# Fitting an antibody to a DUF4325 protein

This site on a DUF4325 domain-containing protein from Pasteurellaceae is largely polar, with serines, threonines and amides spread over helices, strands and loops. An antibody Fv has to pack against scattered nonpolar patches while compensating the polar groups it takes out of water.

The target sequence: MTILYVKDFSTTPGARYRHLGKASGEEFRDDVLVPEFEKNKNLIVNLDGVRGYGSSFLDEAFAGLVRLNKFSEDEIKTLVSNIQSTNQSWITELTGYVNDALSAEGSEGK

The starting Fv: VH: QVQLQQPGAELVQPGTSVRLSCKASGYTFEDANLHWVKQRPGQGLEWIGEIFIILDFANYNEKFKTKATLTVDKSSSTAYMQLSSLTSEDSAVYYCTRTTRNIPASVYWGQGTLVTVSA VL: DIQMTQSPASLSASVGETVTITCRASGNIGKFLAWYQQKQGKSPQLLVYNADNLADGVPSRFSGSESGTQYSLKINSLQPEDFGSYYCQHSLLGMWTFGSGTKLELK

A model of the two together, with the target as the first chain:
């Protein structure tokens, strides 16, 4: 069982892209989330212990994972189902972004 | 307010399947996930699984992966659980329940459906 | 897989007593623990979430606490309506696991 804590990346998660500032959603996704998810498709991500998340961070980190086109829809849904927080509003928000991204990509390549 | 409506009882035969319903009202159906919980008479609570309604994706307790199938009908705001290959071990009360936006625990519970499997 | 060991399995107490029910997790579950009360023939009702937050409408004589992997539900000054079954539940890993339950009987 592997738990990835966002607080170990940063206690103050930043903006969307690397060029916009430190601890961006892009940086977290590419440097932390993707490598760990490639190692273990049952990865657990814990969101607690940070000051908060901007919508652009959550969107780029998690919905941006969809937009990379590296992982299957089922793998991504499994990852989202394994996200933990004592703050459910963060999970609800990022899940919506992931669903929106899946819908855009899933205008359905058969 | 928030309600989770379940039928009170189902009498079923061994070896068949049954589909239990949980009709949600008083909130936007997609905004909360639904969980299913089993309780045999005089026994404790067992988690069966969760359905992420917006993703149409279910997580299962490994014990129930081949027994239960969780689905939703978004147009009727109804969640379903199908129990297959029924045996006497499946005789129980089955609850549907949900969290809230701010509380990651079961705040709202259906009244439960008593499933009785008898020859 | 994180197991919950709930104790005691049953408990008899008098009105006005203070009782404590415990759950021990086999691993670190942090704040992902809830307590429920279930009266016979009824659905469970949430008492405590996130280990120590009291749910709306729950009397202040109930409290939750944590120390390491041990979680406690304390009921101060028991009332007749407090008898029934109590369950802890962890929600770590997107999976729910209930404790085995404690039946509280008023003497």
């Amino acid at each position: 069982m592997t738990i990835l804590y966002v607080k170990d990346f940063s206690t103050t998660p930043g903006a969307r892209y690397r060029h916009l500032g430190k601890a961006s959603g892009e940086e977290f996704r590419d440097d932390v989330l993707v490598p760990e998810f490639e190692k273990n498709k049952n990865l657990i991500v814990n969101l607690d212990g940070v000051r908060g998340y901007g919508s652009s961070f959550l969107d780029e980190a998690f919905a941006g994972l969809v937009r990379l086109n590296k992982f299957s829809e089922d793998e991504i849904k499994t990852l989202v189902s394994n996200i933990q927080s004592t703050n459910q509003s963060w999970i609800t928000e990022l899940t919506g972004y992931v669903n929106d991204a899946l819908s855009a990509e899933g205008s359905e390549g058969k | 307010q928030v309600q989770l409506q379940q039928p009170g009882a189902e009498l079923v035969q061994p070896g068949t399947s049954v589909r239990l319903s949980c009709k949600a009202s008083g909130y936007t159906f997609e905004d909360a996930n639904l969980h299913w919980v089993k309780q045999r008479p005089g026994q404790g609570l067992e988690w069966i699984g969760e359905i992420f309604i917006i993703l149409d994706f279910a997580n299962y307790n490994e014990k129930f992966k081949t027994k239960a199938t969780l689905t939703v009908d978004k147009s009727s705001s109804t969640a379903y659980m199908q129990l297959s290959s029924l045996t006497s071990e499946d005789s129980a009360v089955y609850y549907c329940t949900r969290t809230t936006r701010n509380i990651p625990a079961s705040v709202y519970w259906g009244q439960g459906t008593l499933v009785t499997v008898s020859a | 897989d994180i197991q919950m060991t709930q104790s005691p399995a049953s408990l008899s107490a008098s009105v006005g007593e203070t009782v404590t029910i415990t759950c021990r997790a086999s691993g670190n579950i942090g704040k992902f623990l809830a307590w429920y009360q279930q009266k016979q023939g009824k659905s469970p009702q949430l008492l405590v979430y996130n280990a120590d937050n009291l749910a709306d409408g729950v009397p202040s004589r109930f409290s939750g606490s944590e120390s390491g992997t041990q979680y406690s539900l304390k009921i101060n000054s028991l009332q007749p309506e407090d008898f029934g079954s109590y369950y802890c539940q962890h929600s770590l890993l997107g999976m729910w696991t209930f404790g085995s339950g404690t039946k509280l009987e008023l003497k």

Numbering runs sequentially along each chain. All structures and binding changes are computed from modelled interfaces, not measured. Each variant is built on and compared with the incumbent, the best design so far.

## Light-chain L92I + G94D

In CDR-L3, L92 grazes target Q84 and G94 grazes target S81. Once both edits are in, predicted affinity is much lower, and no reliable pose emerges. Branching near the backbone or a poorly solvated charge could be responsible. The starting design remains the incumbent.

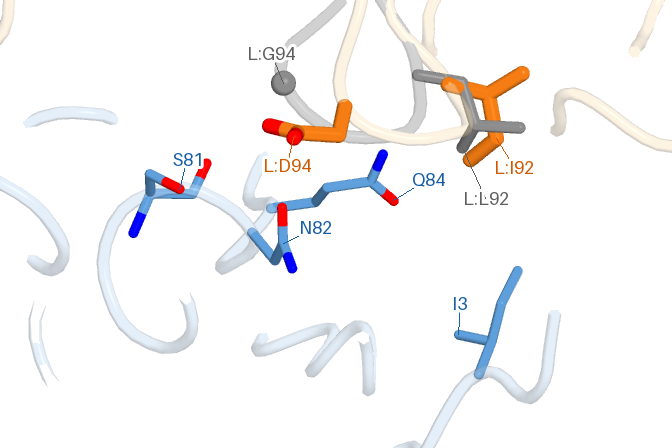
Light-chain L92I + G94D near target I3, S81, N82 and Q84, with old side chains gray, new ones orange and target residues blue. In every panel, a dashed line is a polar contact in that particular model; only those that persist from model to model count as bonds in the text.

## Light-chain F32N + N50G

F32 in CDR-L1 lies against target Q84, S85 and T86, and N50 in CDR-L2 against T86. The variant models as a badly compromised binder and is dropped. Its placement is uncertain, plausibly because both edits remove packing around T86.

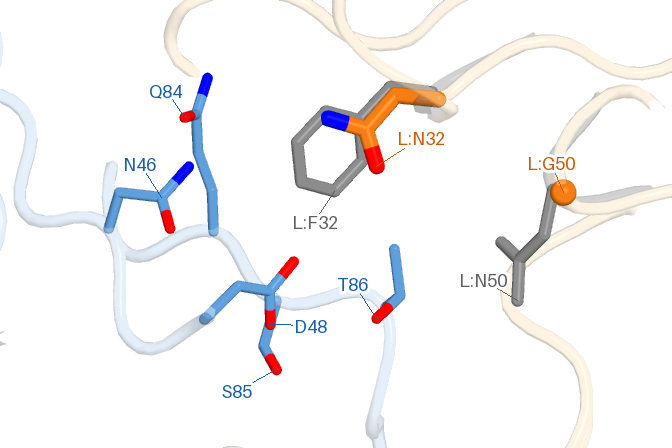
Light-chain F32N + N50G, overlaid on the earlier pose, near target Q84, S85 and T86.

## Heavy-chain R101Q + light-chain F32E

R101 in CDR-H3 rests on target S89, sharing a main-chain hydrogen bond; F32 covers target Q84 to T86. Together, the edits appear to disfavor predicted binding strongly and are discarded. No dependable pose results. Ring loss is again a suspect, though R101Q may contribute.

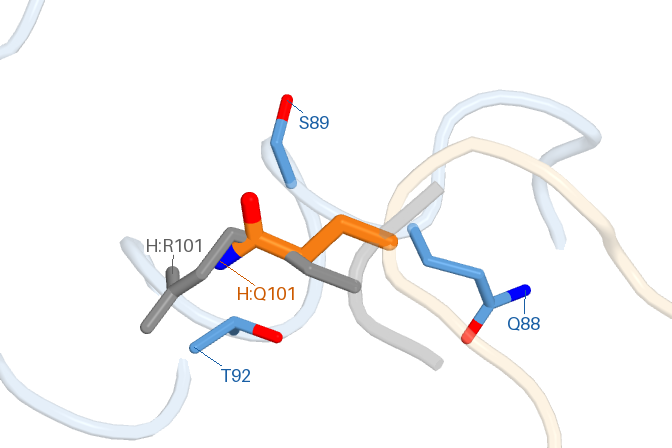
Heavy-chain R101Q near target Q88, S89 and T92.

## Heavy-chain N59Q + light-chain F32Y

N59 in CDR-H2 only brushes target S81, while F32 lies across target Q84 to T86. With these edits, predicted affinity rises, making this the incumbent. Q59 hydrogen-bonds to S81, and Y32 retains the ring's packing while bonding to target N46 and D48. Both plausibly help by reaching unused polar partners.

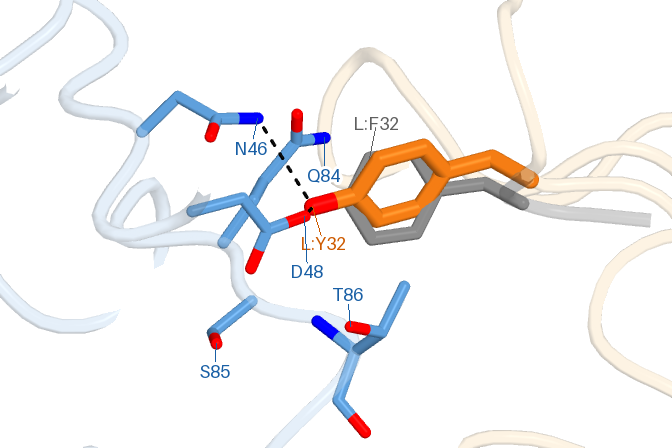
Light-chain F32Y with target N46, D48, Q84, S85 and T86.

## Heavy-chain F57L + P104D

F57 in CDR-H2 covers target K77, T78 and S81; P104 in CDR-H3 meets target Q88. The variant is a far poorer binder in the model, so the incumbent stands. No convincing pose survives. Leucine offers less surface, and aspartate replaces a rigid ring with a charge; either could matter.

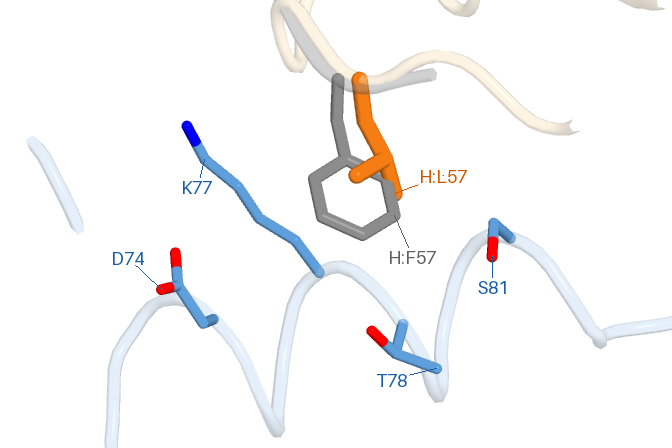
Heavy-chain F57L near target K77, T78 and S81.

## Heavy-chain F52D + Q59N

In CDR-H2, F52 now just brushes target V80, and Q59 bonds to target S81. The pair appears to weaken predicted binding sharply and is set aside. The complex is poorly defined. Since asparagine at 59 was tolerated initially, I suspect the carboxylate beside nonpolar V80.

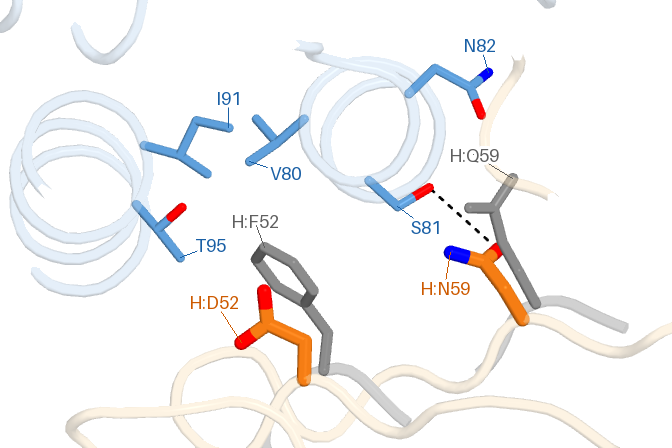
Heavy-chain F52D + Q59N near target V80, S81 and N82.

## Heavy-chain D31T + R101S

D31 in CDR-H1 grazes target T92, and R101 makes main-chain bonds with target Q88 and S89. After these edits, expected affinity is lower, and neither is kept.

Both new residues bond to Q88 through their backbones, and S101 to the target S85 backbone. Heavy-chain N102 and I103 gain contacts, but heavy-chain P104 loses target Q88 and light-chain Y32 loses target S85 and T86. The rearrangement seems to cost more than it returns.

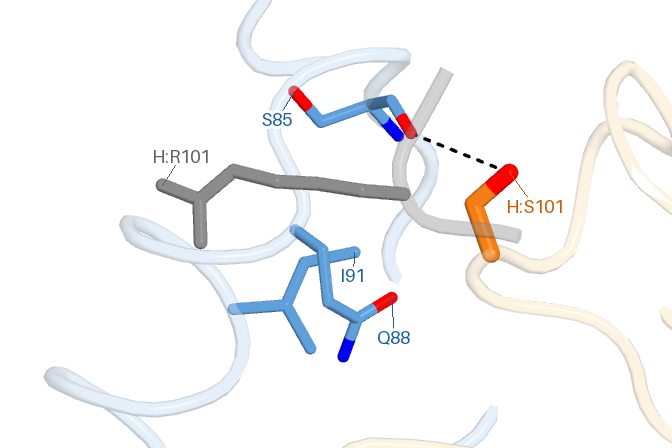
Heavy-chain R101S near target S85, Q88 and I91, with the old binder overlaid on the new pose.

## Light-chain L92S + L93E

L92 skims target I3 and Q84, while L93 sits on target I44. The variant models as a weaker binder and goes no further. S92 bonds to Q84, and E93 lies against target M1 and I44, where desolvating a charge may outweigh that new bond.

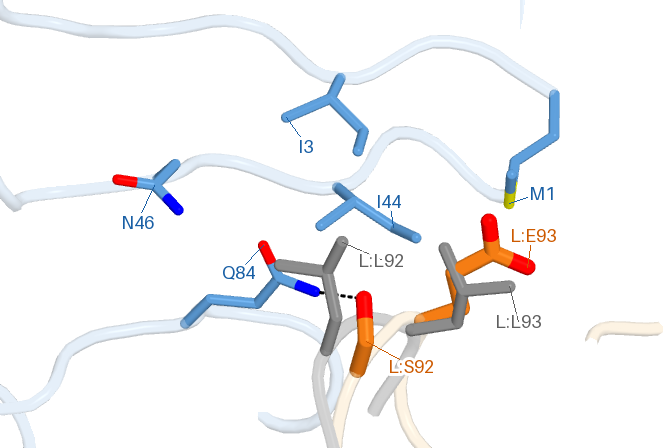
Light-chain L92S + L93E with target M1, I3, I44 and Q84.

## Heavy-chain D31G + L55G

D31 is marginal to target T92. L55 in CDR-H2 nestles among target K77, V80, T95 and N99, its backbone bonding to K77. The combination appears heavily unfavorable for predicted binding and is rejected. No pose is trustworthy; emptying the space L55 fills is the likelier cause.

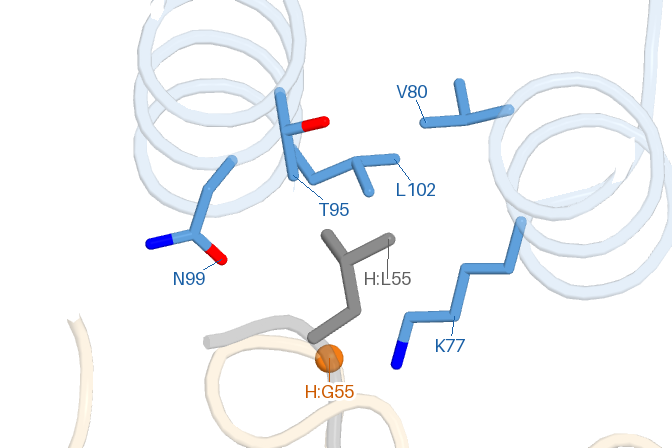
Heavy-chain L55G, overlaid on the earlier pose, near target K77, V80, T95 and N99.

## Heavy-chain F52L + L55M

F52 grazes target V80, beside L55's seat between target K77 and N99. With both replaced, predicted affinity falls, and the incumbent stays. M55 preserves leucine's contacts and L52 meets target S81, which heavy-chain F57 loses. That loss or methionine's flexibility might explain the decline.

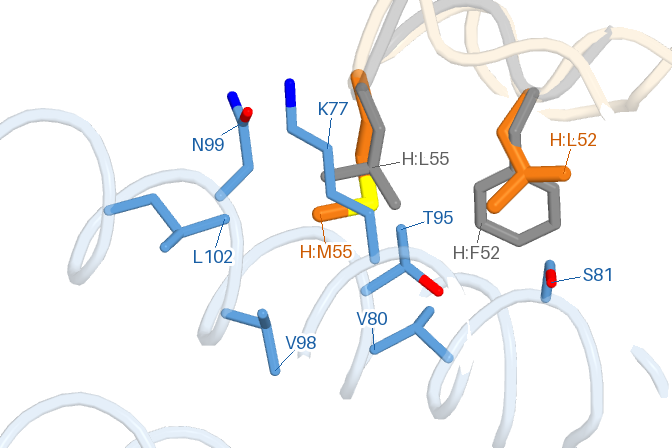
Heavy-chain F52L + L55M with target K77, V80, S81, T95 and N99.

## Heavy-chain F52Q + L55H

The same residues change: F52 at the edge of target V80, and L55 between target K77 and N99. This variant is predicted to bind much more weakly and is dropped. It has no settled pose, perhaps because both edits bring polar groups to V80.

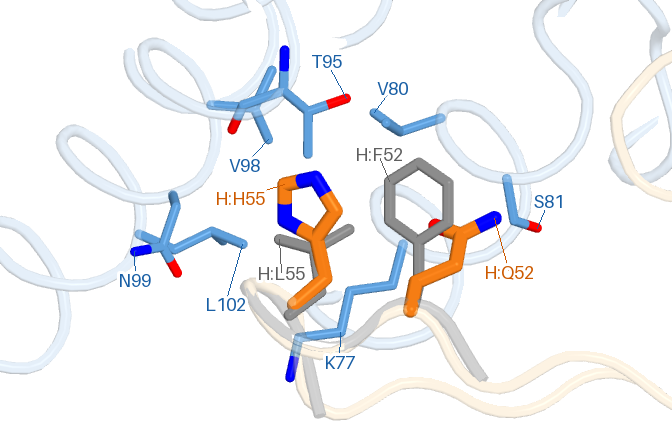
Heavy-chain F52Q + L55H, overlaid on the earlier pose, near target K77, V80, T95 and N99.

## Heavy-chain L55Y + light-chain G94N

L55 contacts target K77, V80, T95 and N99, while G94 skims target Q84. The pair appears roughly neutral for predicted binding and is not adopted. Y55 keeps those contacts and bonds to the T95 backbone; N94 packs and bonds with target N82. Why the additions bring no gain is unclear.

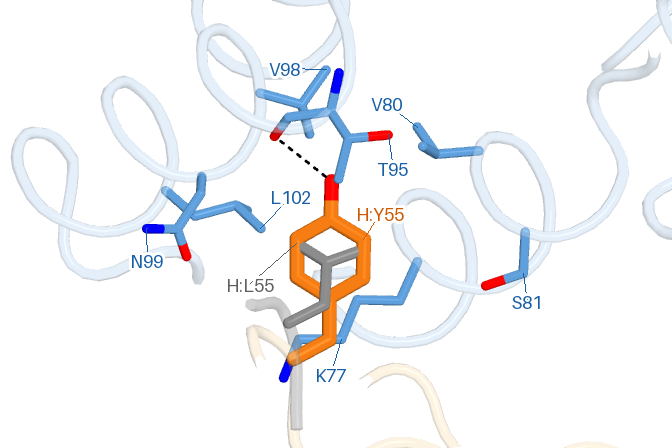
Heavy-chain L55Y with target K77, V80, T95 and N99.

## Heavy-chain F52T + I54Y

F52 brushes target V80, and I54, also in CDR-H2, leans on target N99. Once these edits are in, computed affinity drops, leaving the incumbent unchanged. T52 bonds to target S81, and Y54 spreads over target T95, G96 and N99. The contacts alone do not explain the loss.

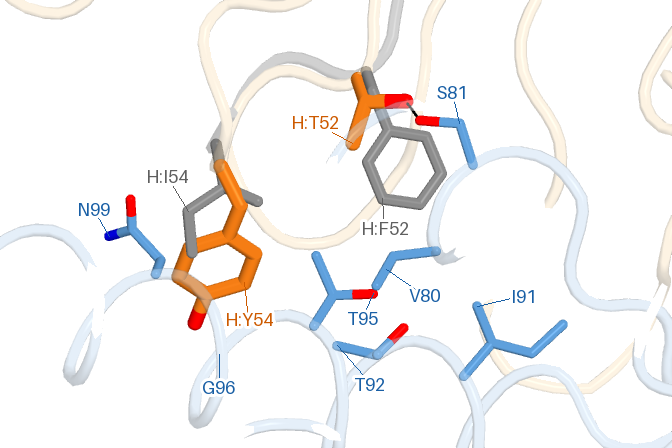
Heavy-chain F52T + I54Y with target V80, S81, T95, G96 and N99.

## Heavy-chain F52L + I54L

Again F52 starts marginal to target V80, with I54 on target N99. The variant models as an improved binder and becomes the incumbent. L52 settles against target V80 and S81, and L54 adds target T95. Leucine's shape seems to suit these helices, although F52L lost ground alongside L55M, so context matters.

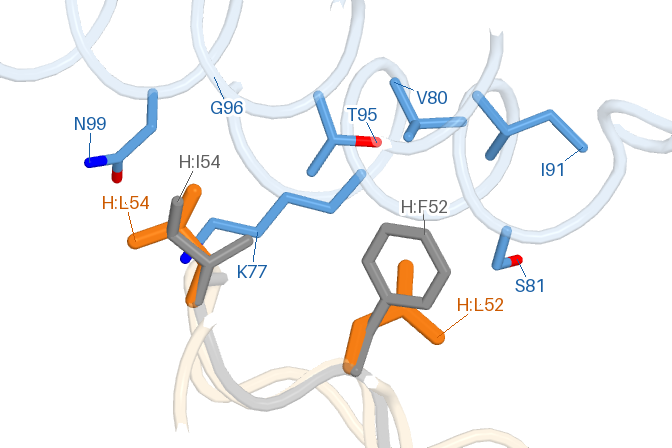
Heavy-chain F52L + I54L with target V80, S81, T95 and N99.

## Heavy-chain Q59N + light-chain G94H

Q59 bonds to target S81, and G94 lies loosely by target S81, N82 and Q84. Together, these edits appear to favor predicted binding and are carried forward. The restored N59 keeps the S81 bond, while H94 packs and bonds with N82. Asparagine at 94 reached N82 too, so the ring's extra surface may be what helps.

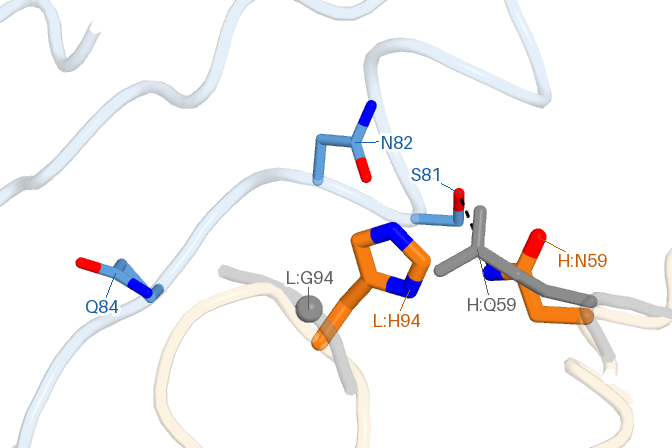
Heavy-chain Q59N + light-chain G94H with target S81, N82 and Q84.

## Heavy-chain T99N + light-chain L92Y

T99 in CDR-H3 has no lasting target contact, and L92 grazes target Q84. With these edits, predicted affinity is higher, giving a new incumbent.

Heavy-chain N99 only brushes target Q88, and Y92 target I3 and Q84. The benefit may be indirect: light-chain L93 gains I3, and light-chain H94 trades its target N82 bond for one to the target I83 backbone.

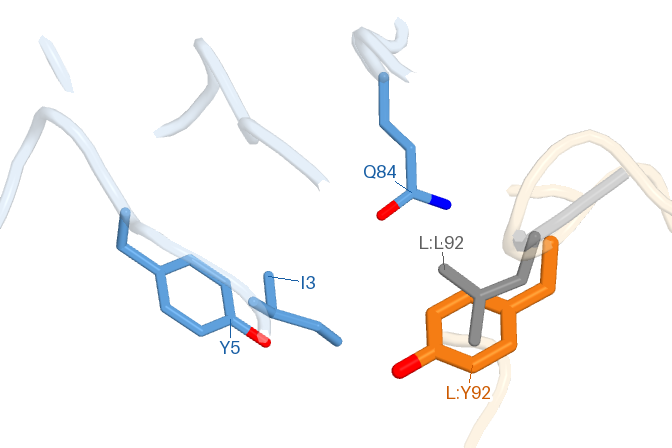
Light-chain L92Y near target I3, Y5 and Q84.

## Heavy-chain A32Y + light-chain Y92V

A32 in CDR-H1 makes no persistent target contact; Y92 skims target I3 and Q84. The variant models as a poorer binder and is not retained.

Heavy-chain Y32 gains no steady contact, and V92 no longer reaches I3. Heavy-chain N99 engages target Q88, but heavy-chain P104 loses it and heavy-chain R101 leaves target T92 for S89, suggesting an unhelpful shift of CDR-H3.

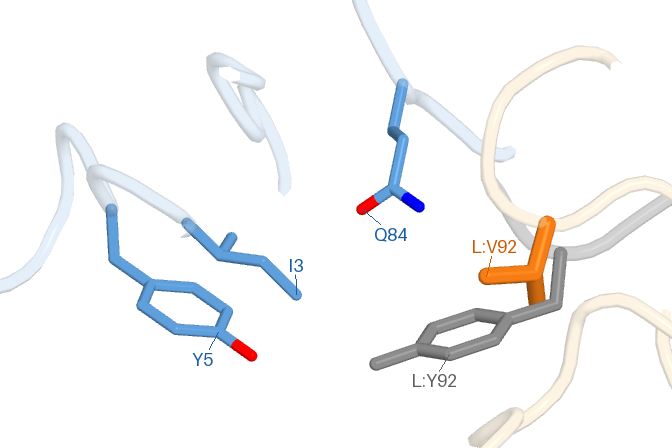
Light-chain Y92V near target I3, Y5 and Q84.

## What this target wants

The best design carries heavy-chain F52L + I54L + T99N and light-chain F32Y + L92Y + G94H. It is predicted to bind far better than the start, with a confidently modelled interface.

Its sequence: VH: QVQLQQPGAELVQPGTSVRLSCKASGYTFEDANLHWVKQRPGQGLEWIGEILILLDFANYNEKFKTKATLTVDKSSSTAYMQLSSLTSEDSAVYYCTRNTRNIPASVYWGQGTLVTVSA VL: DIQMTQSPASLSASVGETVTITCRASGNIGKYLAWYQQKQGKSPQLLVYNADNLADGVPSRFSGSESGTQYSLKINSLQPEDFGSYYCQHSYLHMWTFGSGTKLELK

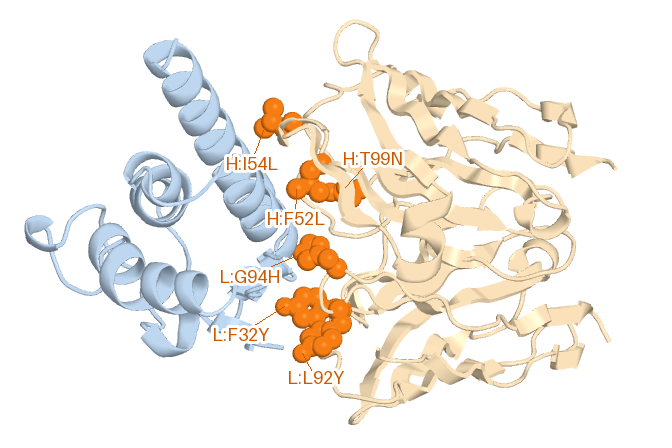
The final complex, target pale blue and binder pale orange, with side chains that differ from the start as orange spheres.

On the heavy chain, the predictions favor leucines at 52, 54 and 55 and phenylalanine at 57, covering the target's helical surface around K77, V80, S81, T95 and N99. They also favor an amide at 59 for target S81, with R101 and P104 retained against target Q88, S89 and T92.

On the light chain, they favor tyrosine at 32, packing on target S85 and T86 while bonding to N46 and D48, with light-chain N50 also holding target T86. In CDR-L3, the preference is leucine at 93 against target I3 and I44, flanked by tyrosine at 92 and histidine at 94.

The predictions discourage new acidic side chains, glycine in packing positions, and polar groups at heavy-chain 52. Because edits came in pairs, each individual preference remains an inference. Extra hydrogen bonds alone do not ensure a predicted gain; they seem most useful when the surrounding packing survives.